Student: A histidine sits amid methionines on the strands of this site. The target is a DUF461 domain containing protein from Laribacter, with this sequence: MKKTAFALLLSLCTALPALAADPAGDLTASSPWARATPQGAKNGAAYLSLRNTGSQDDALLAARGDVAERIELHTHINDNGVMKMRQVADIPLKAGQTTELKPGSYHIMLIGLKKPLAEGARIPLMLEFRQARPLAVEVEVGPVNSLMAPAGHAGHAMH

The starting minibinder is: MKTAVERVFEELEREIRRYLPKRAAEIMRMFREQVAKLPESERTPEGVDWFYFGWAEFFLPRFFQ

The two are predicted to dock like this:
Amino acid sequence: MKKTAFALLLSLCTALPALAADPAGDLTASSPWARATPQGAKNGAAYLSLRNTGSQDDALLAARGDVAERIELHTHINDNGVMKMRQVADIPLKAGQTTELKPGSYHIMLIGLKKPLAEGARIPLMLEFRQARPLAVEVEVGPVNSLMAPAGHAGHAMH
Amino acid sequence: MKTAVERVFEELEREIRRYLPKRAAEIMRMFREQVAKLPESERTPEGVDWFYFGWAEFFLPRFFQ
């Protein structure tokens, strides 16, 4: 929405929307990470934070990459007392909010890993959205016991 | 004689034991209890392996704290 304000007369303030030339638009990814997998592991998961600084809701629709045969978006559900994963069609990204993909919640499922996720590796993924242009991220693989992004990557985001 | 599902349990316990040797048997007991709650159609080798991944992503990190 264009603010009709006043602008302070602010013709000035309008000068900088050139920032909106960012191909990802109003979405920022931060701290993309995964846990290392053991030898022979068939699947992995990737996590990150997605911040929507725009005025319109968006959604993550897909992730693409060569790391696995199939990549799906999942969440966890409670099915009669059993915690299971369930594929979802999208992950809502509400305007003005940060949406966390993390263990036990929404996550990117890497099905049919072509090789184990090795600690220290970096895995390219392309995120596809309903509104924003696709966003490339580089997932950092942490130790097998990681609960959160590796510390040296706070604020690291590939655009 | 071991079923294919039992071989999956043994393989999973070996992997857990590499990282959590003191807790592997306890973790596997908890996991087997969860598997017993699944419908029979999901208690195949592939179904158990799939279920393990989701369950472990949610629960295993708590054992490293």
């Amino acid at each position: 929405m264009k603010k009709t304000a006043f602008a302070l007369l602010l013709s000035l303030c309008t000068a900088l929307p050139a920032l909106a030339a960012d191909p990802a638009g109003d979405l920022t990814a931060s701290s993309p990470w995964a846990r290392a997998t053991p030898q022979g592991a068939k699947n992995g998961a990737a996590y990150l934070s997605l911040r929507n600084t725009g005025s319109q809701d968006d959604a993550l629709l897909a992730a693409r990459g060569d790391v696995a045969e199939r990549i799906e978006l999942h969440t966890h559900i409670n099915d009669n007392g059993v915690m299971k994963m369930r594929q979802v069609a999208d992950i809502p990204l509400k305007a003005g909010q940060t949406t966390e993909l993390k263990p036990g919640s929404y996550h990117i499922m890497l099905i049919g890993l072509k090789k184990p996720l090795a600690e220290g590796a970096r895995i390219p993924l392309m995120l596809e959205f309903r509104q924003a242009r696709p966003l490339a991220v580089e997932v950092e693989v942490g130790p097998v016991n990681s609960l959160m992004a590796p510390a040296g990557h706070a604020g690291h985001a590939m655009h | 004689m071991k079923t294919a599902v039992e071989r999956v349990f043994e393989e999973l316990e070996r992997e857990i034991r590499r990282y959590l040797p003191k807790r592997a048997a306890e973790i596997m007991r908890m996991f087997r209890e969860q598997v017993a709650k699944l419908p029979e159609s999901e208690r195949t080798p592939e179904g158990v392996d799939w279920f393990y991944f989701g369950w472990a992503e949610f629960f295993l990190p708590r054992f490293f704290q």

How do they meet?

Tutor: Every structure and binding verdict here comes from computation, not experiment. That histidine, target H76, hydrogen bonds to the backbone of binder G54 in helix 3. Along the same helix, W50, F51, F53 and F58 rest against the target, and E57 pairs with target R35.

Student: Would W to F at position 50 of the binder, with E to I at position 57, be a gain or a loss for binding?

Tutor: A predicted loss. W50 lay against target H74, M85, M109 and I111, while E57 bonded with target R35 and Y47. This design cannot be placed reliably, so its contacts are unknown and neither replacement can be blamed alone.

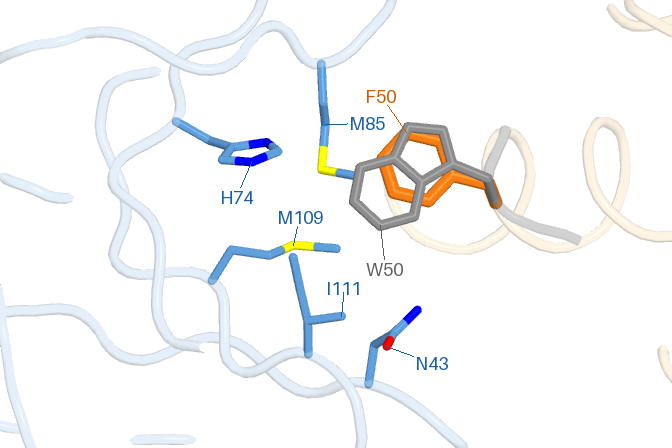
W to F at position 50 near target H74, M85 and M109, with the old side chain gray, the new one orange and target residues blue. Throughout, dashed lines are the polar contacts of just the one model drawn; the text follows the consensus of the predictions, so the two can differ.

Student: Is it bad news to combine F to Y at position 53, E to D at 57 and F to L at 64?

Tutor: Yes, predicted binding is weaker. Y53 loses the phenylalanine's contacts with target G44, A45 and M85, and L64 lets go of target N145. D57 keeps the salt bridge to target R35 and adds contacts nearby, so lost packing may be the cause.

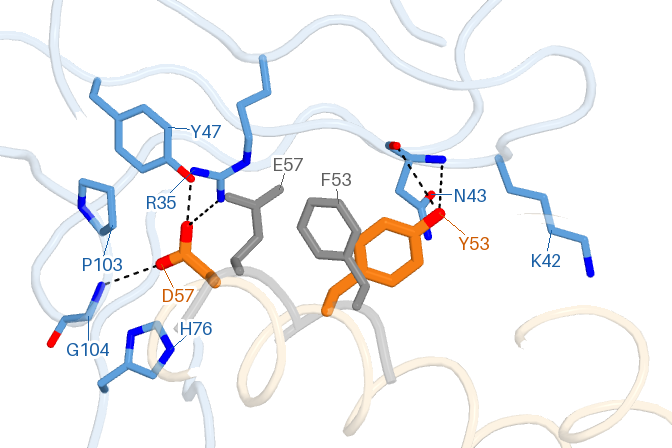
E to D at position 57 and F to Y at position 53, near target R35, N43 and Y47.

Student: Does G to Y at position 54 improve binding?

Tutor: No, a large regression is predicted, with no dependable bound arrangement. Glycine has no side chain, which probably lets helix 3 approach target H76 closely enough for the backbone hydrogen bond. A tyrosine ring may simply not fit.

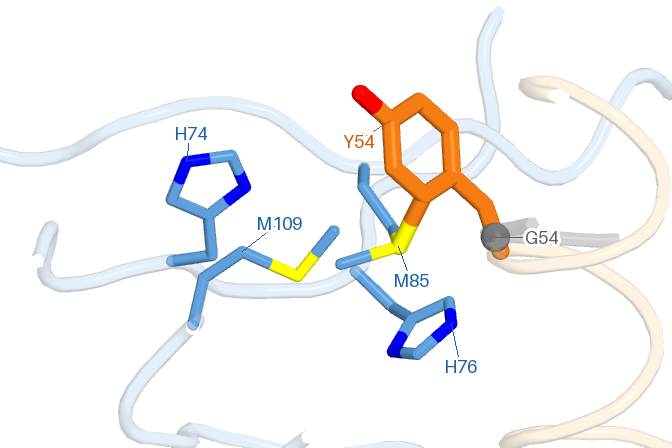
G to Y at position 54, near target H74, H76 and M85.

Student: Would F to I at position 58 be a gain or a loss?

Tutor: A predicted gain, making this the best design so far. I58 keeps the ring's contacts with target M83 and G104 and adds H76. The smaller, branched side chain stays hydrophobic and seems to fit better beside the histidine.

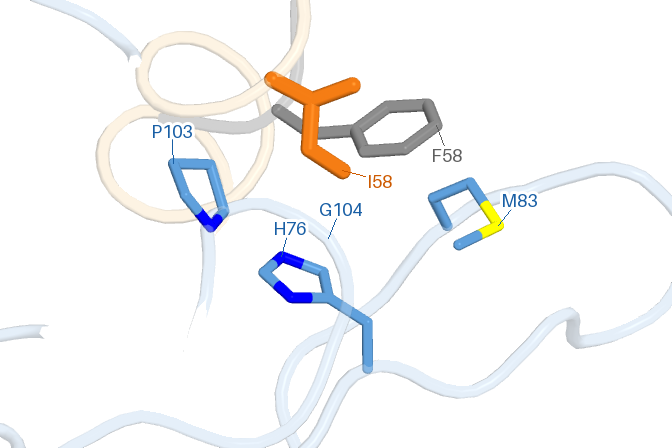
F to I at position 58, near target H76, M83 and G104.

Student: On top of that, are E to Q at position 15, R to E at 18 and E to Q at 57 bad news?

Tutor: No, good news for predicted binding, and all three carry forward. In helix 1, E15 only grazed the target and R18 had no lasting contact. Now Q15 and E18 both lean on target P38, while E18, R14 and Y19 hydrogen bond to that loop's backbone. Q57 gives up the salt bridge to target R35 but bonds to it through the backbone, keeps target Y47, and gains H76 packing and an H107 hydrogen bond. An amide both donates and accepts hydrogen bonds, which may suit these neighbors, though the credit cannot be divided.

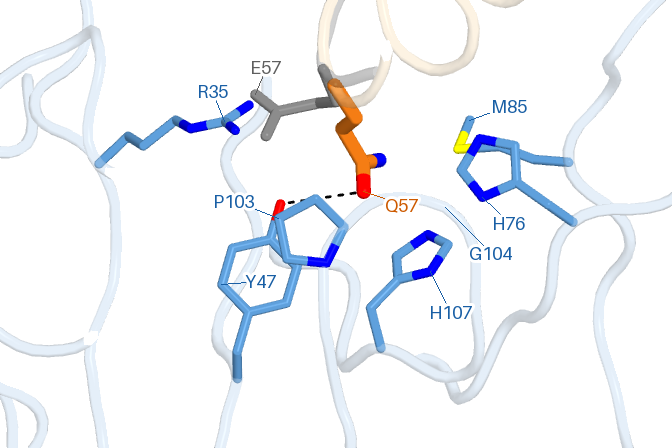
E to Q at position 57, near target R35, Y47, H76 and H107.

Student: Is E to L at position 11, with F to I at 64, an improvement?

Tutor: No, a large computed regression. Position 11 loses its faint touch on target Q39 and G40, and I64 trades target V144 for L147. Binder R14 and Y19 lose their bonds to the target loop and P61 leaves target R35, which apparently outweighs a new bond from Q15 to target Q39.

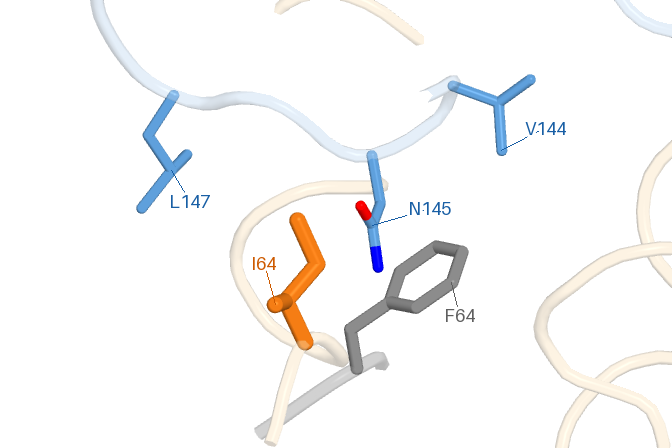
F to I at position 64, near target V144, N145 and L147.

Student: Would E to R at position 33, with A to E at 36, be a gain or a loss?

Tutor: A predicted gain, and both join the best design so far. Neither helix 2 position holds a steady contact with the target before or after, so the contacts don't explain it. Opposite charges one turn apart might stabilize the helix, but that is conjecture.

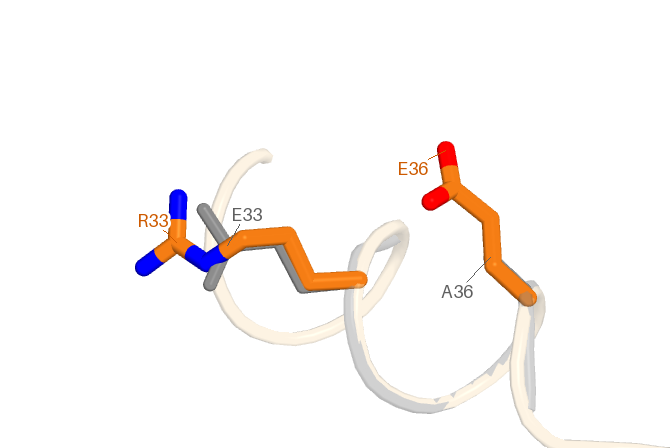
E to R at position 33 and A to E at position 36, with no target residue close enough to draw.

Student: Are E to R at position 18, Y to E at 19 and F to I at 64 bad news?

Tutor: Yes, very bad news for modelled binding. E18 and Y19 both touched target P38 and bonded to the backbone on either side of it, and their successors do neither. Binder Q15 also leaves that loop, and I64 loses target V144. Helix 1 seems to have lost most of its grip.

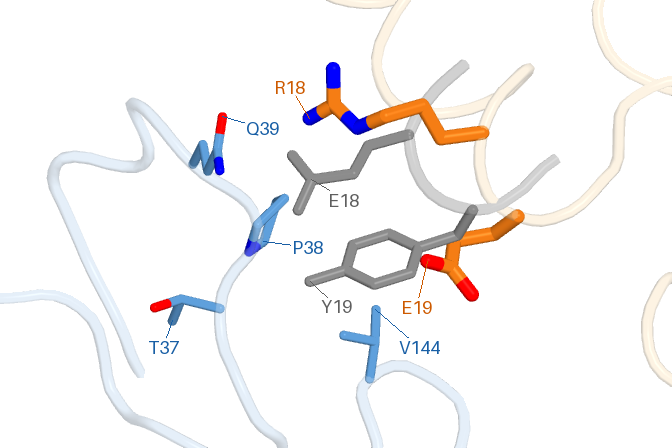
Y to E at position 19 and E to R at position 18, near target T37, P38 and Q39.

Student: Does Q to I at position 57, with F to Q at 64, improve binding?

Tutor: No, it is predicted to be far worse. Isoleucine keeps the backbone bond to target R35, but its nonpolar side chain cannot hydrogen bond to target Y47 or H107. Q64 gains a bond to target N145 while losing V144. Either replacement could contribute.

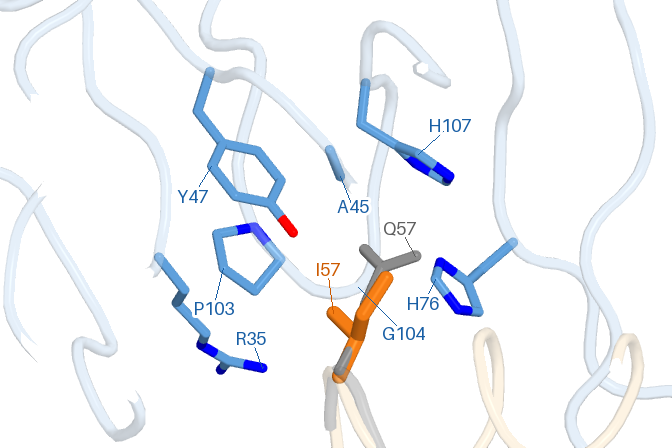
Q to I at position 57, near target R35, Y47 and H107.

Student: Would D to W at position 49, Q to Y at 57 and P to D at 61 be a gain or a loss?

Tutor: A heavy predicted loss, with no trustworthy placement on the target. D49 only brushed target K42, but Q57 made several hydrogen bonds and P61 sat against target R35, N145 and L147. Added bulk or misplaced charge could disturb helix 3's fit.

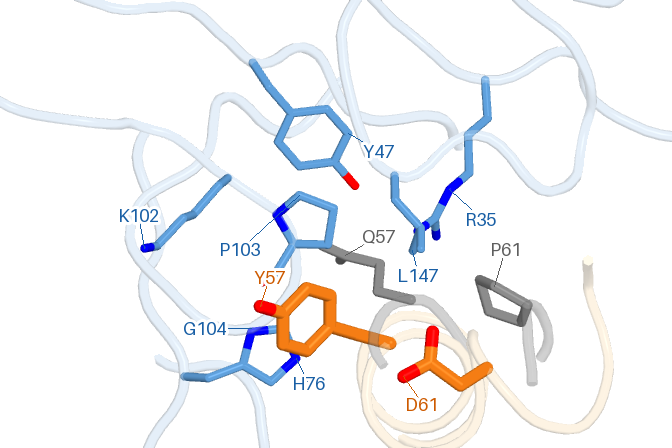
Q to Y at position 57 and P to D at position 61, laid onto the earlier design's pose near target R35, Y47 and L147.

Student: Is E to Y at position 42 bad news?

Tutor: Yes, expected binding falls sharply. E42, in a binder loop, forms a salt bridge with target K84, whereas the uncharged tyrosine hardly reaches that lysine. As the only replacement, it is good evidence that the charge pair matters.

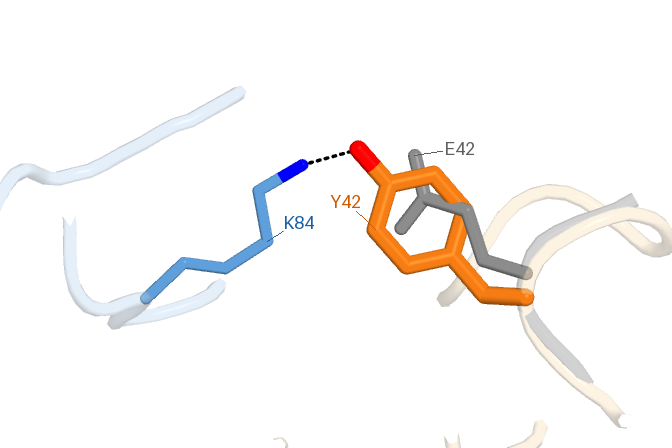
E to Y at position 42, near target K84.

Student: Do Q to Y at position 15, Y to V at 19 and F to L at 53 bring an improvement?

Tutor: No, a large predicted regression. Y15 stays on target P38 but lacks the glutamine's bond to the G40 backbone. The short V19 makes no lasting contact, and binder E18 leaves the loop too. L53 keeps target N43 and M109 but loses G44, A45 and M85.

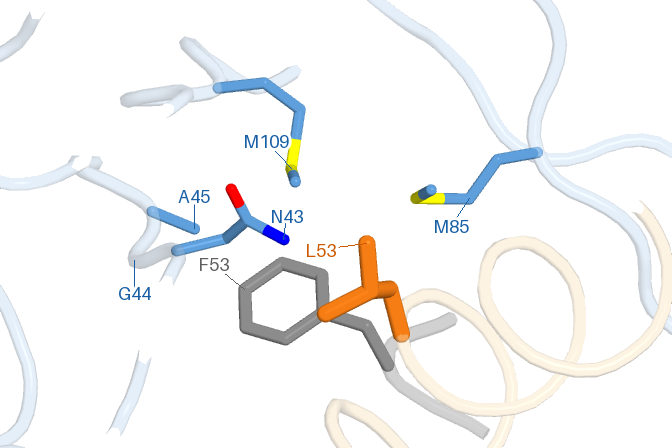
F to L at position 53, near target N43, G44, A45, M85 and M109.

Student: Would Y to M at position 19, again with F to L at 53, be a gain or a loss?

Tutor: A large computed loss. M19 retains target V144 but neither P38 nor the bond to the T37 backbone. L53 again misses target G44 and A45, and binder W50 slips off target M109. A flat ring may cover those small strand residues better than leucine, though position 53 is not changed alone.

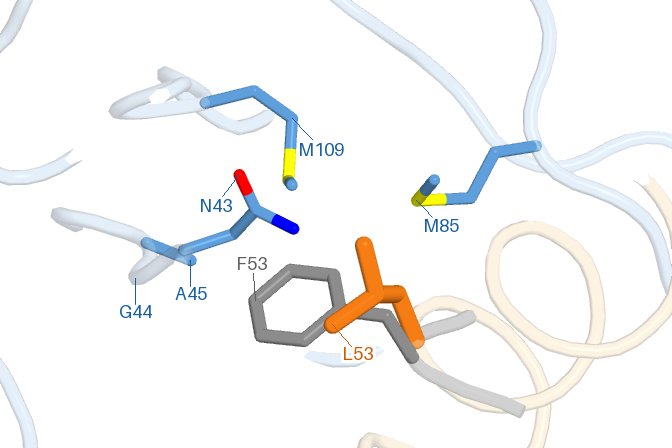
F to L at position 53, with target G44, A45 and M109 among its neighbors.

Student: Is E to S at position 42, with I to T at 58, bad news?

Tutor: Yes, predicted binding is much weaker. Serine cannot form the salt bridge to target K84. Threonine, smaller and more polar than isoleucine, touches target P103 in place of H76, M83 and G104. Both losses plausibly count.

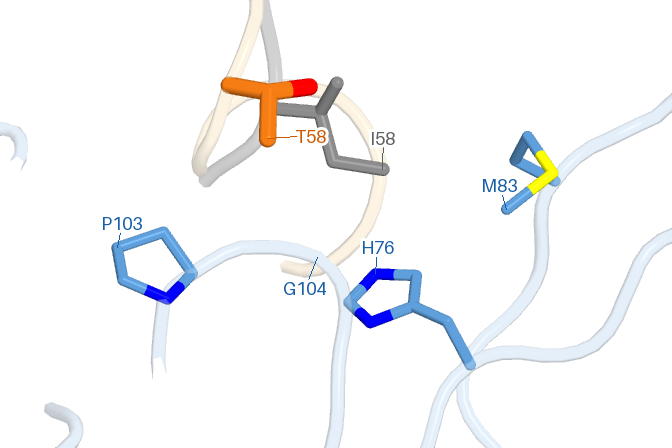
I to T at position 58, near target H76, M83, P103 and G104.

Student: Does W to E at position 50 improve binding?

Tutor: No; predicted binding is about the same, and W50 stays. Tryptophan covers target H74, M85, M109 and I111, while glutamate only skims the first two. The contacts don't explain why losing so much packing costs so little, a warning that extensive contact need not mean a residue is essential.

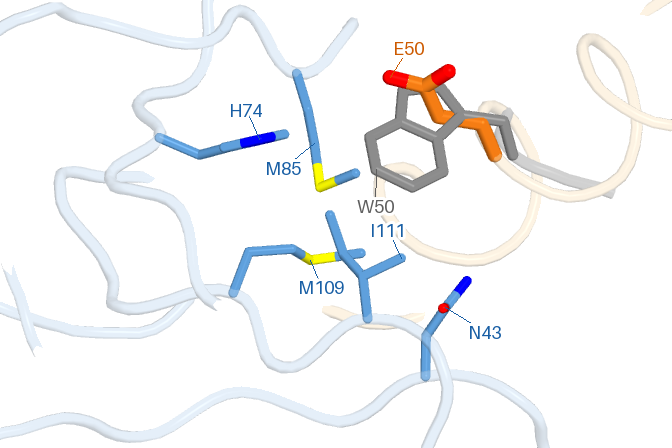
W to E at position 50, near target H74, M85, M109 and I111.

Student: Would Y to Q at position 19, G to A at 54 and I to L at 58 be a gain or a loss?

Tutor: A large predicted loss, and the binder's placement is too uncertain to read new contacts. Y19 held the target's P38 loop, and G54 and I58 both met target H76. As with tyrosine at 54, crowding is plausible, even from a methyl group, but the other replacements may share the blame.

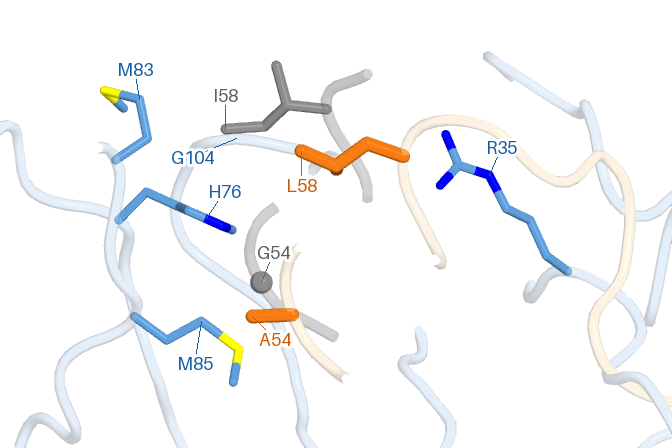
I to L at position 58 and G to A at position 54, laid onto the earlier design's pose near target H76 and M83.

Student: Are L to V at position 38, D to E at 49 and F to M at 53 bad news?

Tutor: Yes, modelled binding drops steeply. Binder positions 38 and 49 lose only glancing contacts, with target K84 and K42 respectively. M53 keeps target N43, M85 and M109 but, like tyrosine and leucine, misses G44 and A45. That again suggests phenylalanine's particular shape matters.

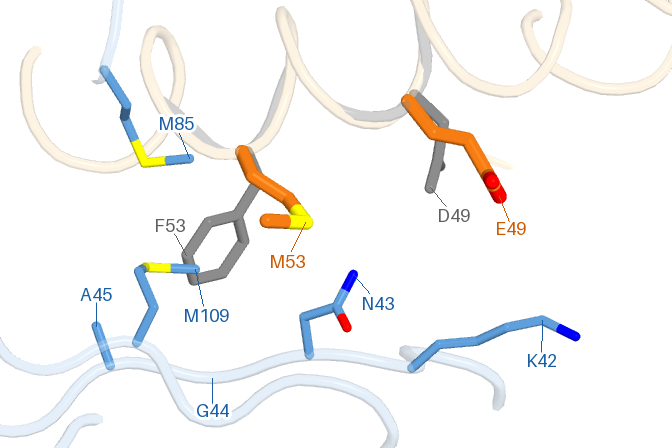
F to M at position 53 and D to E at position 49, near target K42, G44 and A45.

Student: Is E to A at position 18, with L to F at 38, an improvement?

Tutor: No, a large regression in predicted binding. F38 settles against target V82 and K84, which leucine scarcely reached. However, A18 loses target P38 and the Q39 backbone bond, and binder Y19 loses its bond to target T37. The added packing apparently cannot make up for the loosened loop.

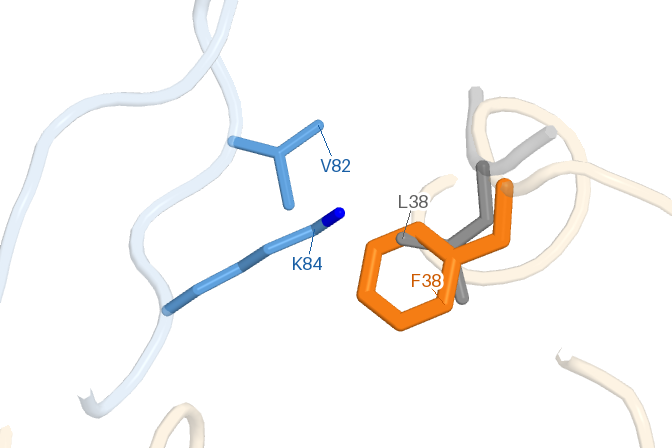
L to F at position 38, near target V82 and K84.

Student: Which design is best overall?

Tutor: The one carrying Q15, E18, R33, E36, Q57 and I58. It is predicted to bind far better than the start, with a confidently modelled interface. Its sequence is: MKTAVERVFEELERQIREYLPKRAAEIMRMFRRQVEKLPESERTPEGVDWFYFGWAQIFLPRFFQ

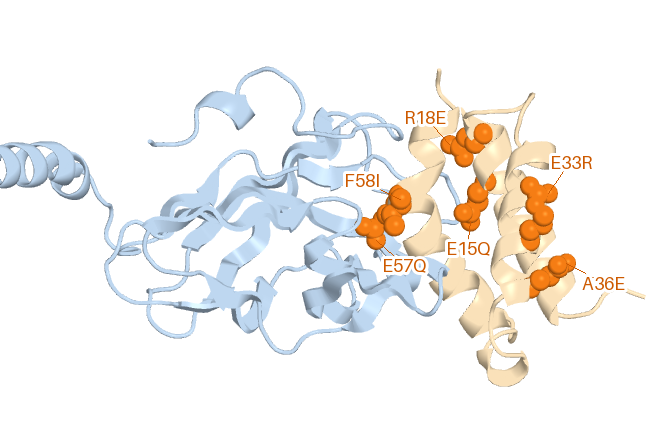
The whole final complex, with the target pale blue, the binder pale orange and side chains that differ from the start as orange spheres.

Student: What does this target want from a binder?

Tutor: The predictions favor a closely fitting helix 3: glycine at 54 against target H76, isoleucine at 58 beside target M83, phenylalanine at 53 over target G44 and A45, and glutamine at 57 bonding to target Y47 and H107. They also favor an acidic residue at 42 for target K84, and Q15, E18 and Y19 to hydrogen bond with the backbone around target P38. P61 and F64 cover the target loop around N145, while R33 and E36 help together without steady contact. Position 50 looks more tolerant than its packing suggests.

The predictions argue against bulk at 54, removing the charge at 42, and giving up hydrogen bonding at 18, 19 or 57. The evidence is most direct at 42, 54 and 58, each changed alone; the other preferences are inferred from combined replacements.